# Side-chain preferences of a minibinder against a TetR/AcrR family regulator

A phenylalanine projecting from a target helix, and met by both helices of the binder, was the most distinctive residue of this site. The target was a TetR/AcrR family transcriptional regulator from Lactobacillaceae, and the binder a 63-residue miniprotein. Every structure and effect reported here came from computational prediction of the interface, not from measurement.

Target sequence: MQVSQYQDLRVQRTINSIYDAFKRLICEKEYSKITVTELAKMAQINKKTFYRYYPTLDDLLIELQTRYSQAYLKEIGNLQYPRDLAKSVEAFFTYSATQGEAYDRITTCSVGSYVGIRQQMINEVMAKTWGQSQEFNQPQIARTN

Starting binder sequence: MSKEERLERIFDLLLEEAEPFLDYLDYERERNGKPPLSEEEYEEIFNEIERLGREVKKRMLRQ

The predicted pose of the binder on its target:
């Protein structure tokens, strides 16, 4: 095992502890009432360690929202528009419905950009599927104005 | 939250994302030399997403 791989595993374990603490706290109280002090205590780290990875609590929230969106994209990554629109809608429902309370609380927080992140992920799927369809591979005159 | 309430919220989220999705579809079409969606095409795609979402919601409520 390379030294850098070993260090990556330690960093990952610390980050996972931070995730787990945040997921517990967001299920217990409103996001606005969560503090780095209480999160660090629950994660069994000091505040300096938290700030090494996340300048603010919002940065952690955004990262968790991004990871949820990326997990959704992985579930639908082989689906194509328009062929698989129905399967894409079903995958959205199935993925959302199988998640727990922490997912619900994190994805509905008014702070953070979950809707924008999910929009970006949907657009990436569209570019993969739509950009390779006959509609996109045949140049047409673009509208002016 | 009841199962029905949760599925209704998921449906609302689907519809909230459908409009930005269609706006981005116009953007991608323009980048590939395609005309933007007509108002009719836009409405047809949005209505199909809504119809599909209602079908999935109904099916999951009965499970």
């Amino acid at each position: 095992m390379q030294v850098s791989q070993y260090q990556d595993l330690r960093v990952q374990r610390t980050i996972n502890s931070i995730y787990d603490a945040f997921k517990r706290l967001i299920c217990e109280k409103e996001y606005s009432k969560i503090t780095v002090t209480e999160l660090a205590k629950m994660a069994q780290i000091n505040k300096k360690t938290f700030y090494r990875y996340y300048p603010t609590l919002d940065d952690l929230l955004i990262e968790l929202q991004t990871r949820y969106s990326q997990a959704y994209l992985k579930e639908i990554g082989n689906l194509q528009y328009p062929r698989d629109l129905a399967k894409s809608v079903e995958a959205f429902f199935t993925y959302s419905a199988t998640q727990g309370e922490a997912y619900d609380r994190i994805t509905t927080c008014s702070v953070g950009s979950y809707v924008g992140i999910r929009q970006q992920m949907i657009n990436e799927v569209m570019a993969k599927t739509w950009g390779q369809s006959q509609e996109f591979n045949q140049p047409q005159i673009a509208r002016t104005n | 939250m009841s199962k029905e309430e949760r599925l209704e919220r998921i449906f609302d989220l689907l519809l909230e994302e459908a409009e930005p999705f269609l706006d981005y579809l116009d953007y991608e079409r323009e980048r590939n030399g395609k005309p933007p969606l007509s108002e009719e095409e836009y409405e047809e795609i949005f209505n199909e997403i809504e119809r599909l979402g209602r079908e999935v919601k109904k099916r999951m409520l009965r499970q």

Below, residues numbered up to 63 belong to the binder, and those with higher numbers to the target. The phenylalanine, Phe93, formed a hydrophobic patch with Leu85, Val89 and Phe92. The binder's first helix continued across Ile122, Met126 and Tyr81, while Glu90, Asp104 and Arg118 offered charged partners. Each step mutated the parent sequence, meaning the best design so far, which was replaced only when a variant ranked higher.

## Step 1. p.Ile10Gln and p.Tyr24Leu

In the first helix, Ile10 rested against Phe92, Phe93, Ser96 and Ala97, and Tyr24 against Asn123. The double mutant ranked lower. Gln10 hydrogen-bonded to Ser96 but lost Phe92 and Ala97, while Leu24 added Ile122 and Met126. A polar amide probably suited the aromatic patch poorly, although its effect was not isolated.

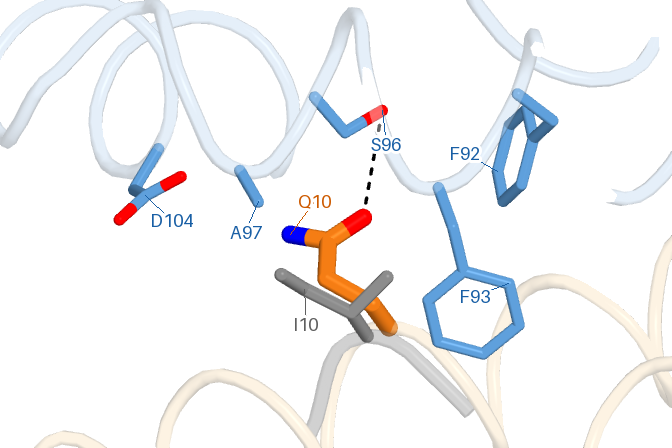
Binder mutation p.Ile10Gln, with the old side chain gray, the new one orange, and target residues including Phe92, Phe93 and Ser96 blue. Only one of the repeated predictions is pictured each time, with dashes for its possible hydrogen bonds; the text goes by what most predictions agree on, which may be fewer bonds.

## Step 2. p.Leu13Met and p.Ile45Val

Leu13 only grazed Phe92 and Arg118, as second-helix Ile45 did Tyr81. The ranking was essentially unchanged. Met13 settled against Phe92 and Val45 remained marginal, consistent with conservative exchanges at lightly engaged positions.

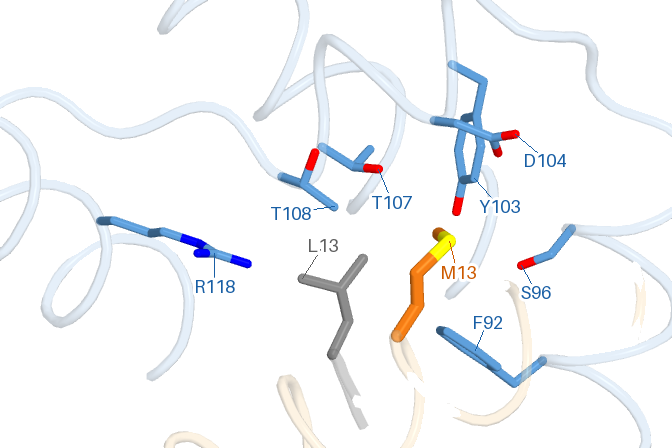
p.Leu13Met near target Phe92, Thr108 and Arg118.

## Step 3. p.Leu14Phe and p.Ile45Ser

Leu14 lay on Val89 and Phe92, whereas Ile45 was peripheral. The calculation disfavored their replacement. Phe14 also reached Phe93, and Ser45 had no lasting target contact. The ring may have crowded the patch, or serine may have weakened the binder's own hydrophobic packing.

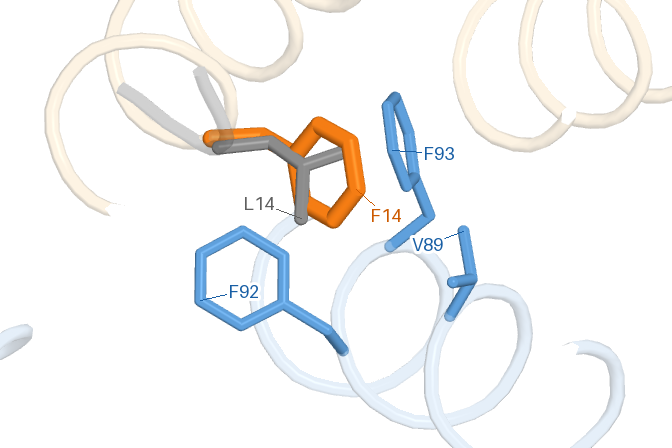
p.Leu14Phe with target Val89, Phe92 and Phe93.

## Step 4. p.Arg6Ala and p.Glu17Lys

Arg6 hydrogen-bonded to the backbone of Ser96, Ala97 and Gln99 and formed a salt bridge with Asp104; Glu17 paired with Arg118 and touched Ile122. This variant ranked far lower. Ala6 lost its hold on the target, Lys17 met Met126 instead, and the binder shifted. Removing both salt bridges, and bringing a positive charge toward Arg118, probably unmoored the first helix.

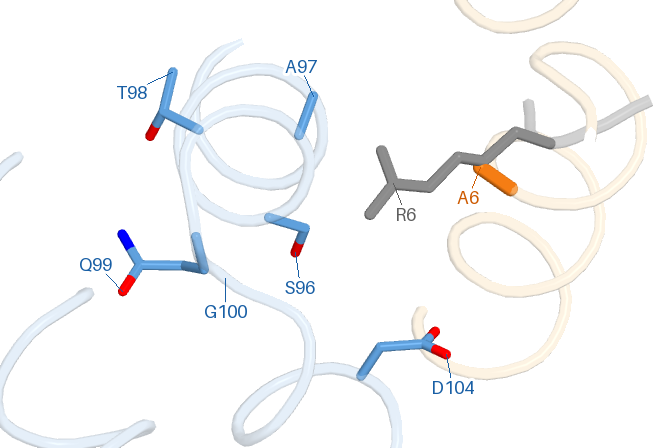
p.Arg6Ala beside target Ser96, Ala97, Gln99 and Asp104.

## Step 5. p.Tyr24Phe and p.Lys57Gly

Tyr24 contacted Asn123, and Lys57, in the second helix, leaned on Phe93. The pair was neither favored nor disfavored. Phe24 engaged Met126, Ala127 and Phe136, while Gly57 scarcely reached Phe93. Either both changes mattered little or a gain offset a loss.

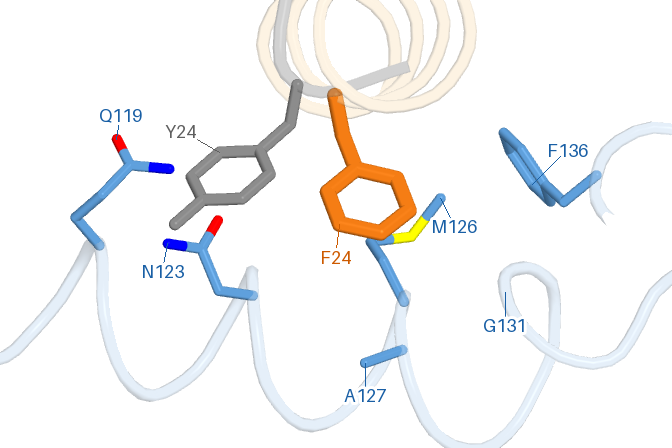
p.Tyr24Phe among target Asn123, Met126, Ala127 and Phe136.

## Step 6. p.Leu14Trp and p.Arg59His

Leu14 sat against Val89 and Phe92, and Arg59 formed a salt bridge with Glu90. Mutating both lowered the rank. Trp14 spread onto Phe93, Ile122 and Met126, His59 lost the bridge, and the binder moved, withdrawing Glu28 and Asn32 from Phe136. As in step 3, an aromatic residue may have been too bulky, though the lost charge pair could also account for the result.

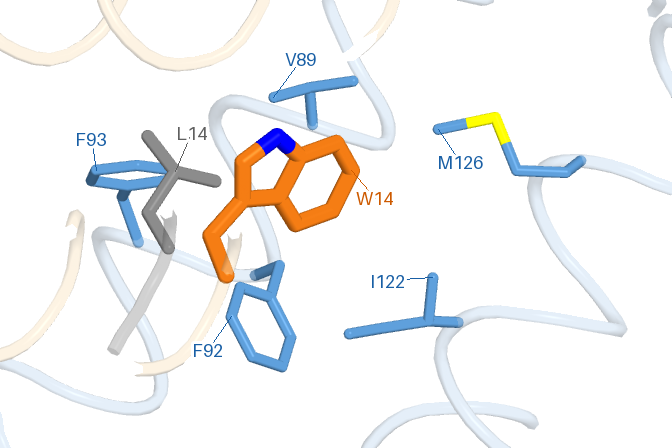
p.Leu14Trp with target Val89, Phe92, Phe93, Ile122 and Met126.

## Step 7. p.Leu13Asp and p.Glu28Ile

Leu13 lay at the fringe of Phe92 and Arg118, and Glu28 touched Phe136. The variant ranked level with the parent sequence. Asp13 contacted Phe92, and Ile28 kept Phe136. In this background, leucine apparently had little packing to lose.

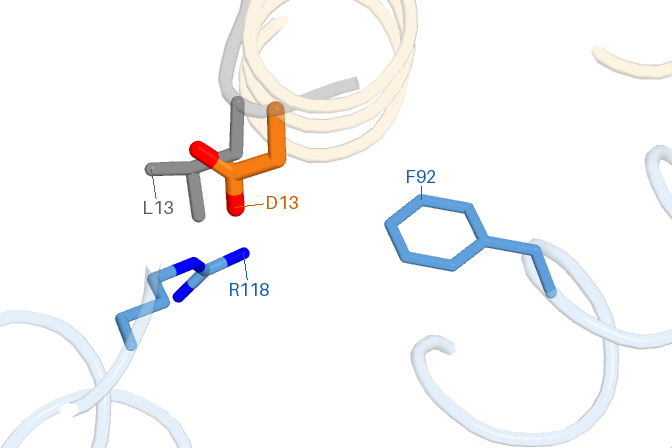
p.Leu13Asp near target Phe92 and Arg118.

## Step 8. p.Glu17Asp and p.Pro20Ile

Midway along the first helix, Glu17 engaged Arg118 and Ile122, while Pro20 brushed Gln119. The calculation favored this variant, which became the parent sequence. Asp17 preserved the salt bridge, Ile20 lay against Arg118, Gln119 and Ile122, and Leu14 gained Phe93. Isoleucine plausibly added nonpolar surface and restored the backbone amide hydrogen that proline denies a helix, but the shorter acid may also have contributed.

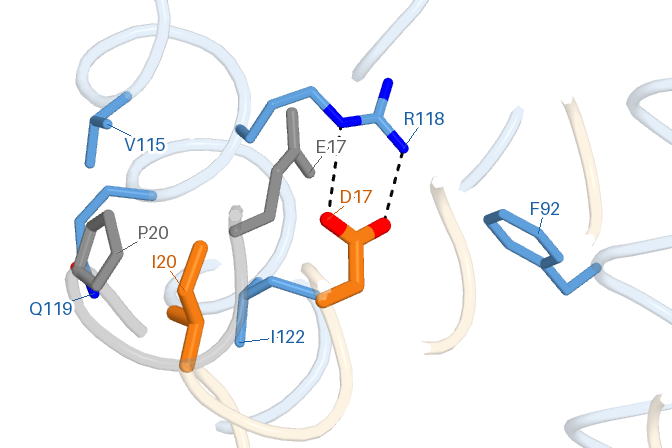
p.Glu17Asp and p.Pro20Ile with target Arg118, Gln119 and Ile122.

## Step 9. p.Arg6Lys and p.Leu25Met

Arg6 still held Asp104 and the nearby target backbone, and Leu25 now touched Tyr81. The variant ranked higher, and both mutations were carried forward. Lys6 kept hydrogen bonds to the backbone of Ala97 and Gln99, Arg9 took over the bridge to Asp104, and Met25 reached Phe136 as well as Tyr81. Methionine's flexible reach, the rearranged charge pairing, or both may have helped.

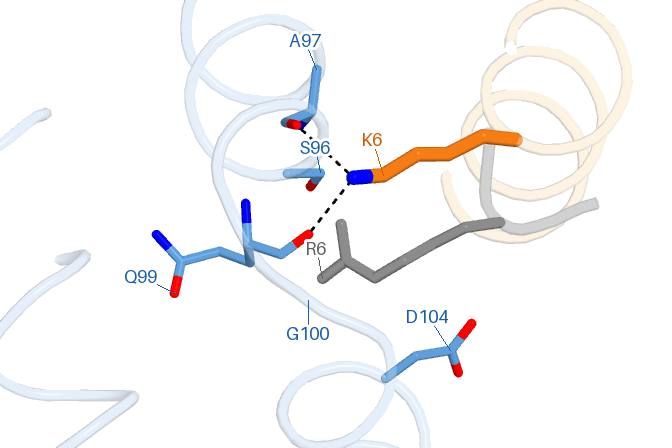
p.Arg6Lys beside target Ala97, Gln99 and Asp104.

## Step 10. p.Tyr24His and p.Arg29Leu

Tyr24 rested on Asn123 and Met126; Arg29 now had no stable target partner. No appreciable change in rank followed. His24 added a hydrogen bond to Asn123, and Leu29 met Trp130 and Arg143. These extra contacts did not explain the flat result.

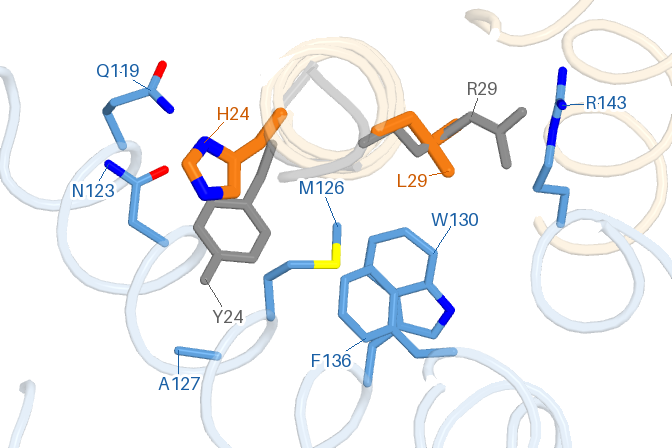
p.Tyr24His and p.Arg29Leu with target Asn123, Met126, Trp130 and Arg143.

## Step 11. p.Phe21Leu and p.Glu48Val

Phe21 spanned Tyr81 and Met126, whereas Glu48 hardly reached Leu85. The calculation strongly disfavored the pair. Leu21 retained only Met126, Met25 also lost Tyr81, and Leu7 left Phe93. Because Val48 stayed marginal, loss of the large aromatic ring was the likelier cause.

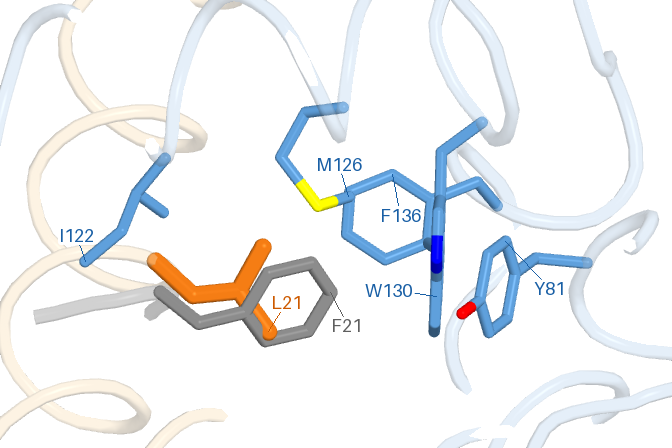
p.Phe21Leu among target Tyr81, Ile122 and Met126.

## Step 12. p.Arg9Phe and p.Tyr24Ile

Arg9 paired with Asp104, and Tyr24 contacted Asn123 and Met126. Ranking higher, this variant became the parent sequence. Phe9 lay against Asp104, whose salt bridge passed to Lys6, and Ile24 added Ile122. A branched aliphatic residue may have fitted this largely nonpolar helix face better while lysine preserved the charge pairing; neither mutation was tested alone.

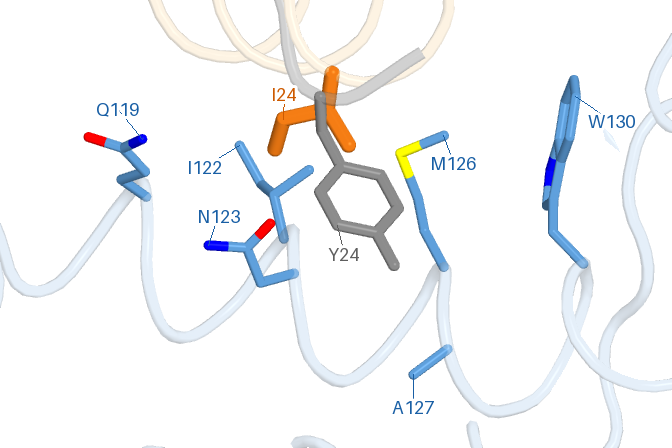
p.Tyr24Ile with target Ile122, Asn123 and Met126.

## Step 13. p.Lys34Met and p.Lys57Phe

Lys34, in the binder's loop, skimmed Gln134 and Gln138, and Lys57 lay on Phe93. The rank stayed about the same. Met34 contacted Asn137 and Phe57 kept Phe93, suggesting that a ring offered little beyond lysine's aliphatic stem.

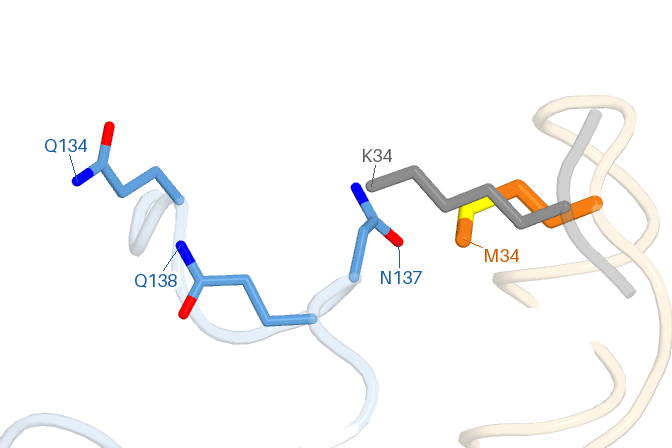
p.Lys34Met near target Gln134, Asn137 and Gln138.

## Step 14. p.Leu13Asp and p.Glu41Gln

Leu13 was by now seated against Phe92, Thr108 and Arg118, while Glu41 lacked a persistent target contact. The variant ranked far lower. Asp13 formed a salt bridge with Arg118 but lost Thr108, Phe9 left Asp104, and Gln41 remained unengaged. The contrast with step 7 suggested that leucine had become important once it was more closely packed, and that a new charge pair could not replace it.

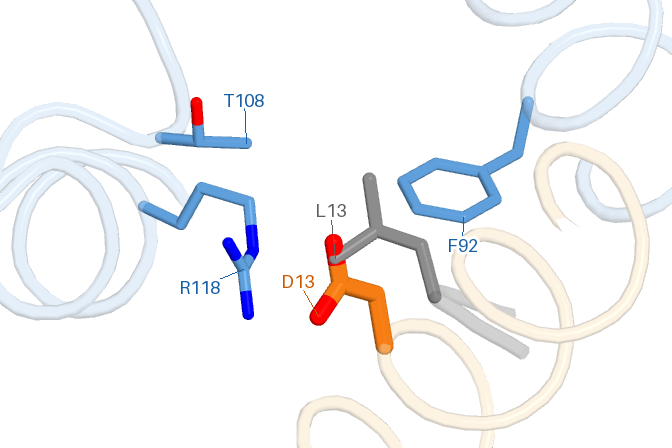
p.Leu13Asp with target Phe92, Thr108 and Arg118.

## Step 15. p.Asp17Phe and p.Lys34Ser

Asp17 bridged to Arg118 and touched Ile122; Lys34 made only glancing contacts. These mutations were strongly disfavored. Phe17 kept Ile122 alone, and Ser34 had no regular partner. Although Glu16 picked up Arg118, it apparently could not substitute for an acid at position 17.

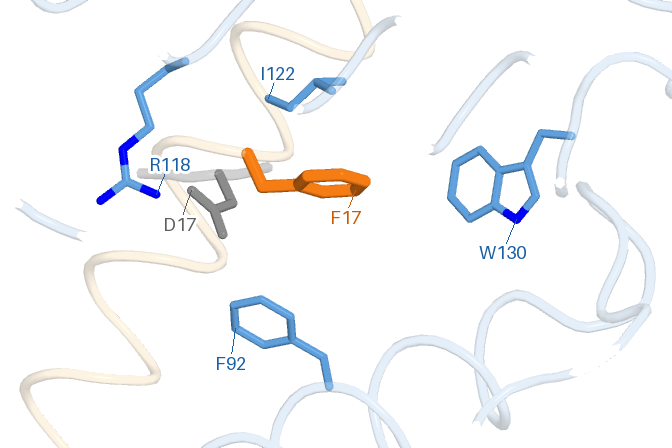
p.Asp17Phe beside target Arg118 and Ile122.

## Step 16. p.Asp17Ser and p.Phe21Val

Asp17 engaged Arg118 and Ile122, and Phe21, one turn along, met Tyr81, Ile122 and Met126. The rank fell far below that of the parent sequence. Ser17 disengaged, Val21 exchanged Tyr81 for Trp130, and Met25 again lost Tyr81. Either loss, of the acid or of the ring, could have been responsible, in line with steps 11 and 15.

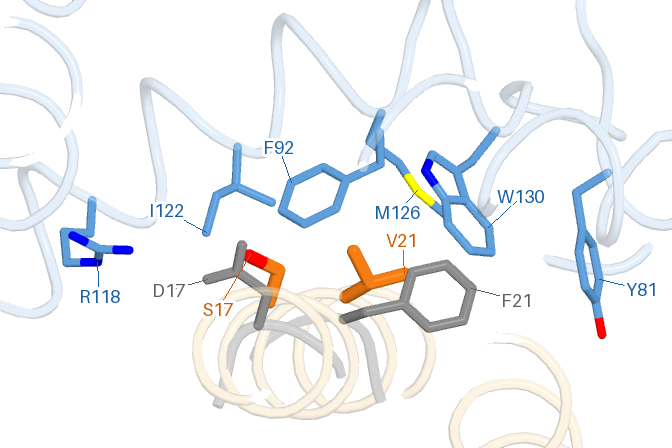
p.Phe21Val and p.Asp17Ser with target Tyr81, Arg118, Ile122 and Trp130.

## Step 17. p.Arg29Thr and p.Glu44Met

Neither Arg29 nor Glu44 contacted the target consistently. The calculation was indifferent to their replacement. Thr29 just reached Arg143, which also met loop residues Pro35 and Leu37, while Met44 found no partner. Both positions were probably too peripheral to matter much.

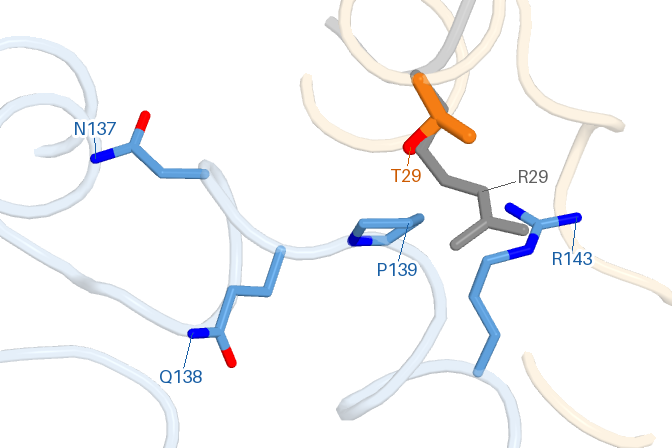
p.Arg29Thr near target Asn137, Gln138 and Arg143.

## Step 18. p.Leu13Glu and p.Arg29Tyr

Leu13 lay against Phe92, Thr108 and Arg118, and Arg29 was unengaged. The variant ranked lower. Glu13 retained Phe92 and Thr108 and bridged to Arg118; Tyr29 met Trp130, Phe136 and Arg143. Since other variants at position 29 had been neutral, partly burying a charge at 13 was the likelier cost. Glutamate's longer chain may have made the penalty milder than in step 14.

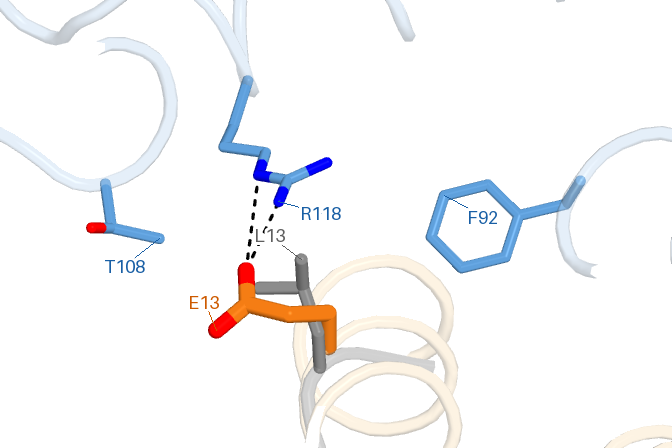
p.Leu13Glu with target Phe92, Thr108 and Arg118.

## The resulting design

The best design arose in step 12 and ranked far higher than the start, with a confidently predicted interface. It carried p.Arg6Lys, p.Arg9Phe, p.Glu17Asp, p.Pro20Ile, p.Tyr24Ile and p.Leu25Met.

Final binder sequence: MSKEEKLEFIFDLLLEDAEIFLDIMDYERERNGKPPLSEEEYEEIFNEIERLGREVKKRMLRQ

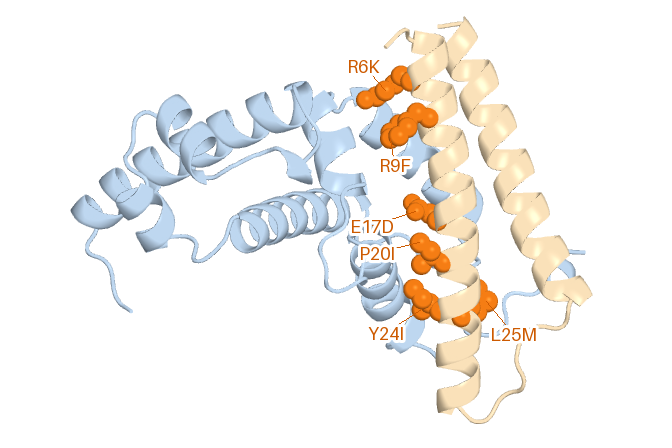
The final complex, with the target pale blue, the binder pale orange, and side chains differing from the start as orange spheres.

## What the target asks of a binder

Because mutations came in pairs, preferences at single positions remained inferences. The predictions favored a hydrophobic stripe along the binder's first helix: aliphatic Ile10, Leu13 and Leu14 around target Phe92 and Phe93, aromatic Phe21 reaching Tyr81 and Met126, and Ile20, Ile24 and Met25 extending the cover over Ile122 and Trp130. They also favored a positive residue at position 6, near Asp104 and the Gln99 backbone, and an acid at 17 facing Arg118.

On the second helix, Ile49, Leu52, Val56 and Met60 covered the target from Leu85 to Thr94 but were never varied, and Arg59 paired with Glu90. Positions 28, 29, 34, 44 and 57 tolerated substitution without evident gain.

The calculation disfavored variants with glutamine at 10, aromatic bulk at 14, an acid at a well-packed position 13, no acid at 17, or a smaller aliphatic residue at 21. Overall, it favored close nonpolar fit supported by well-placed charge pairs over additional contacts at the rim.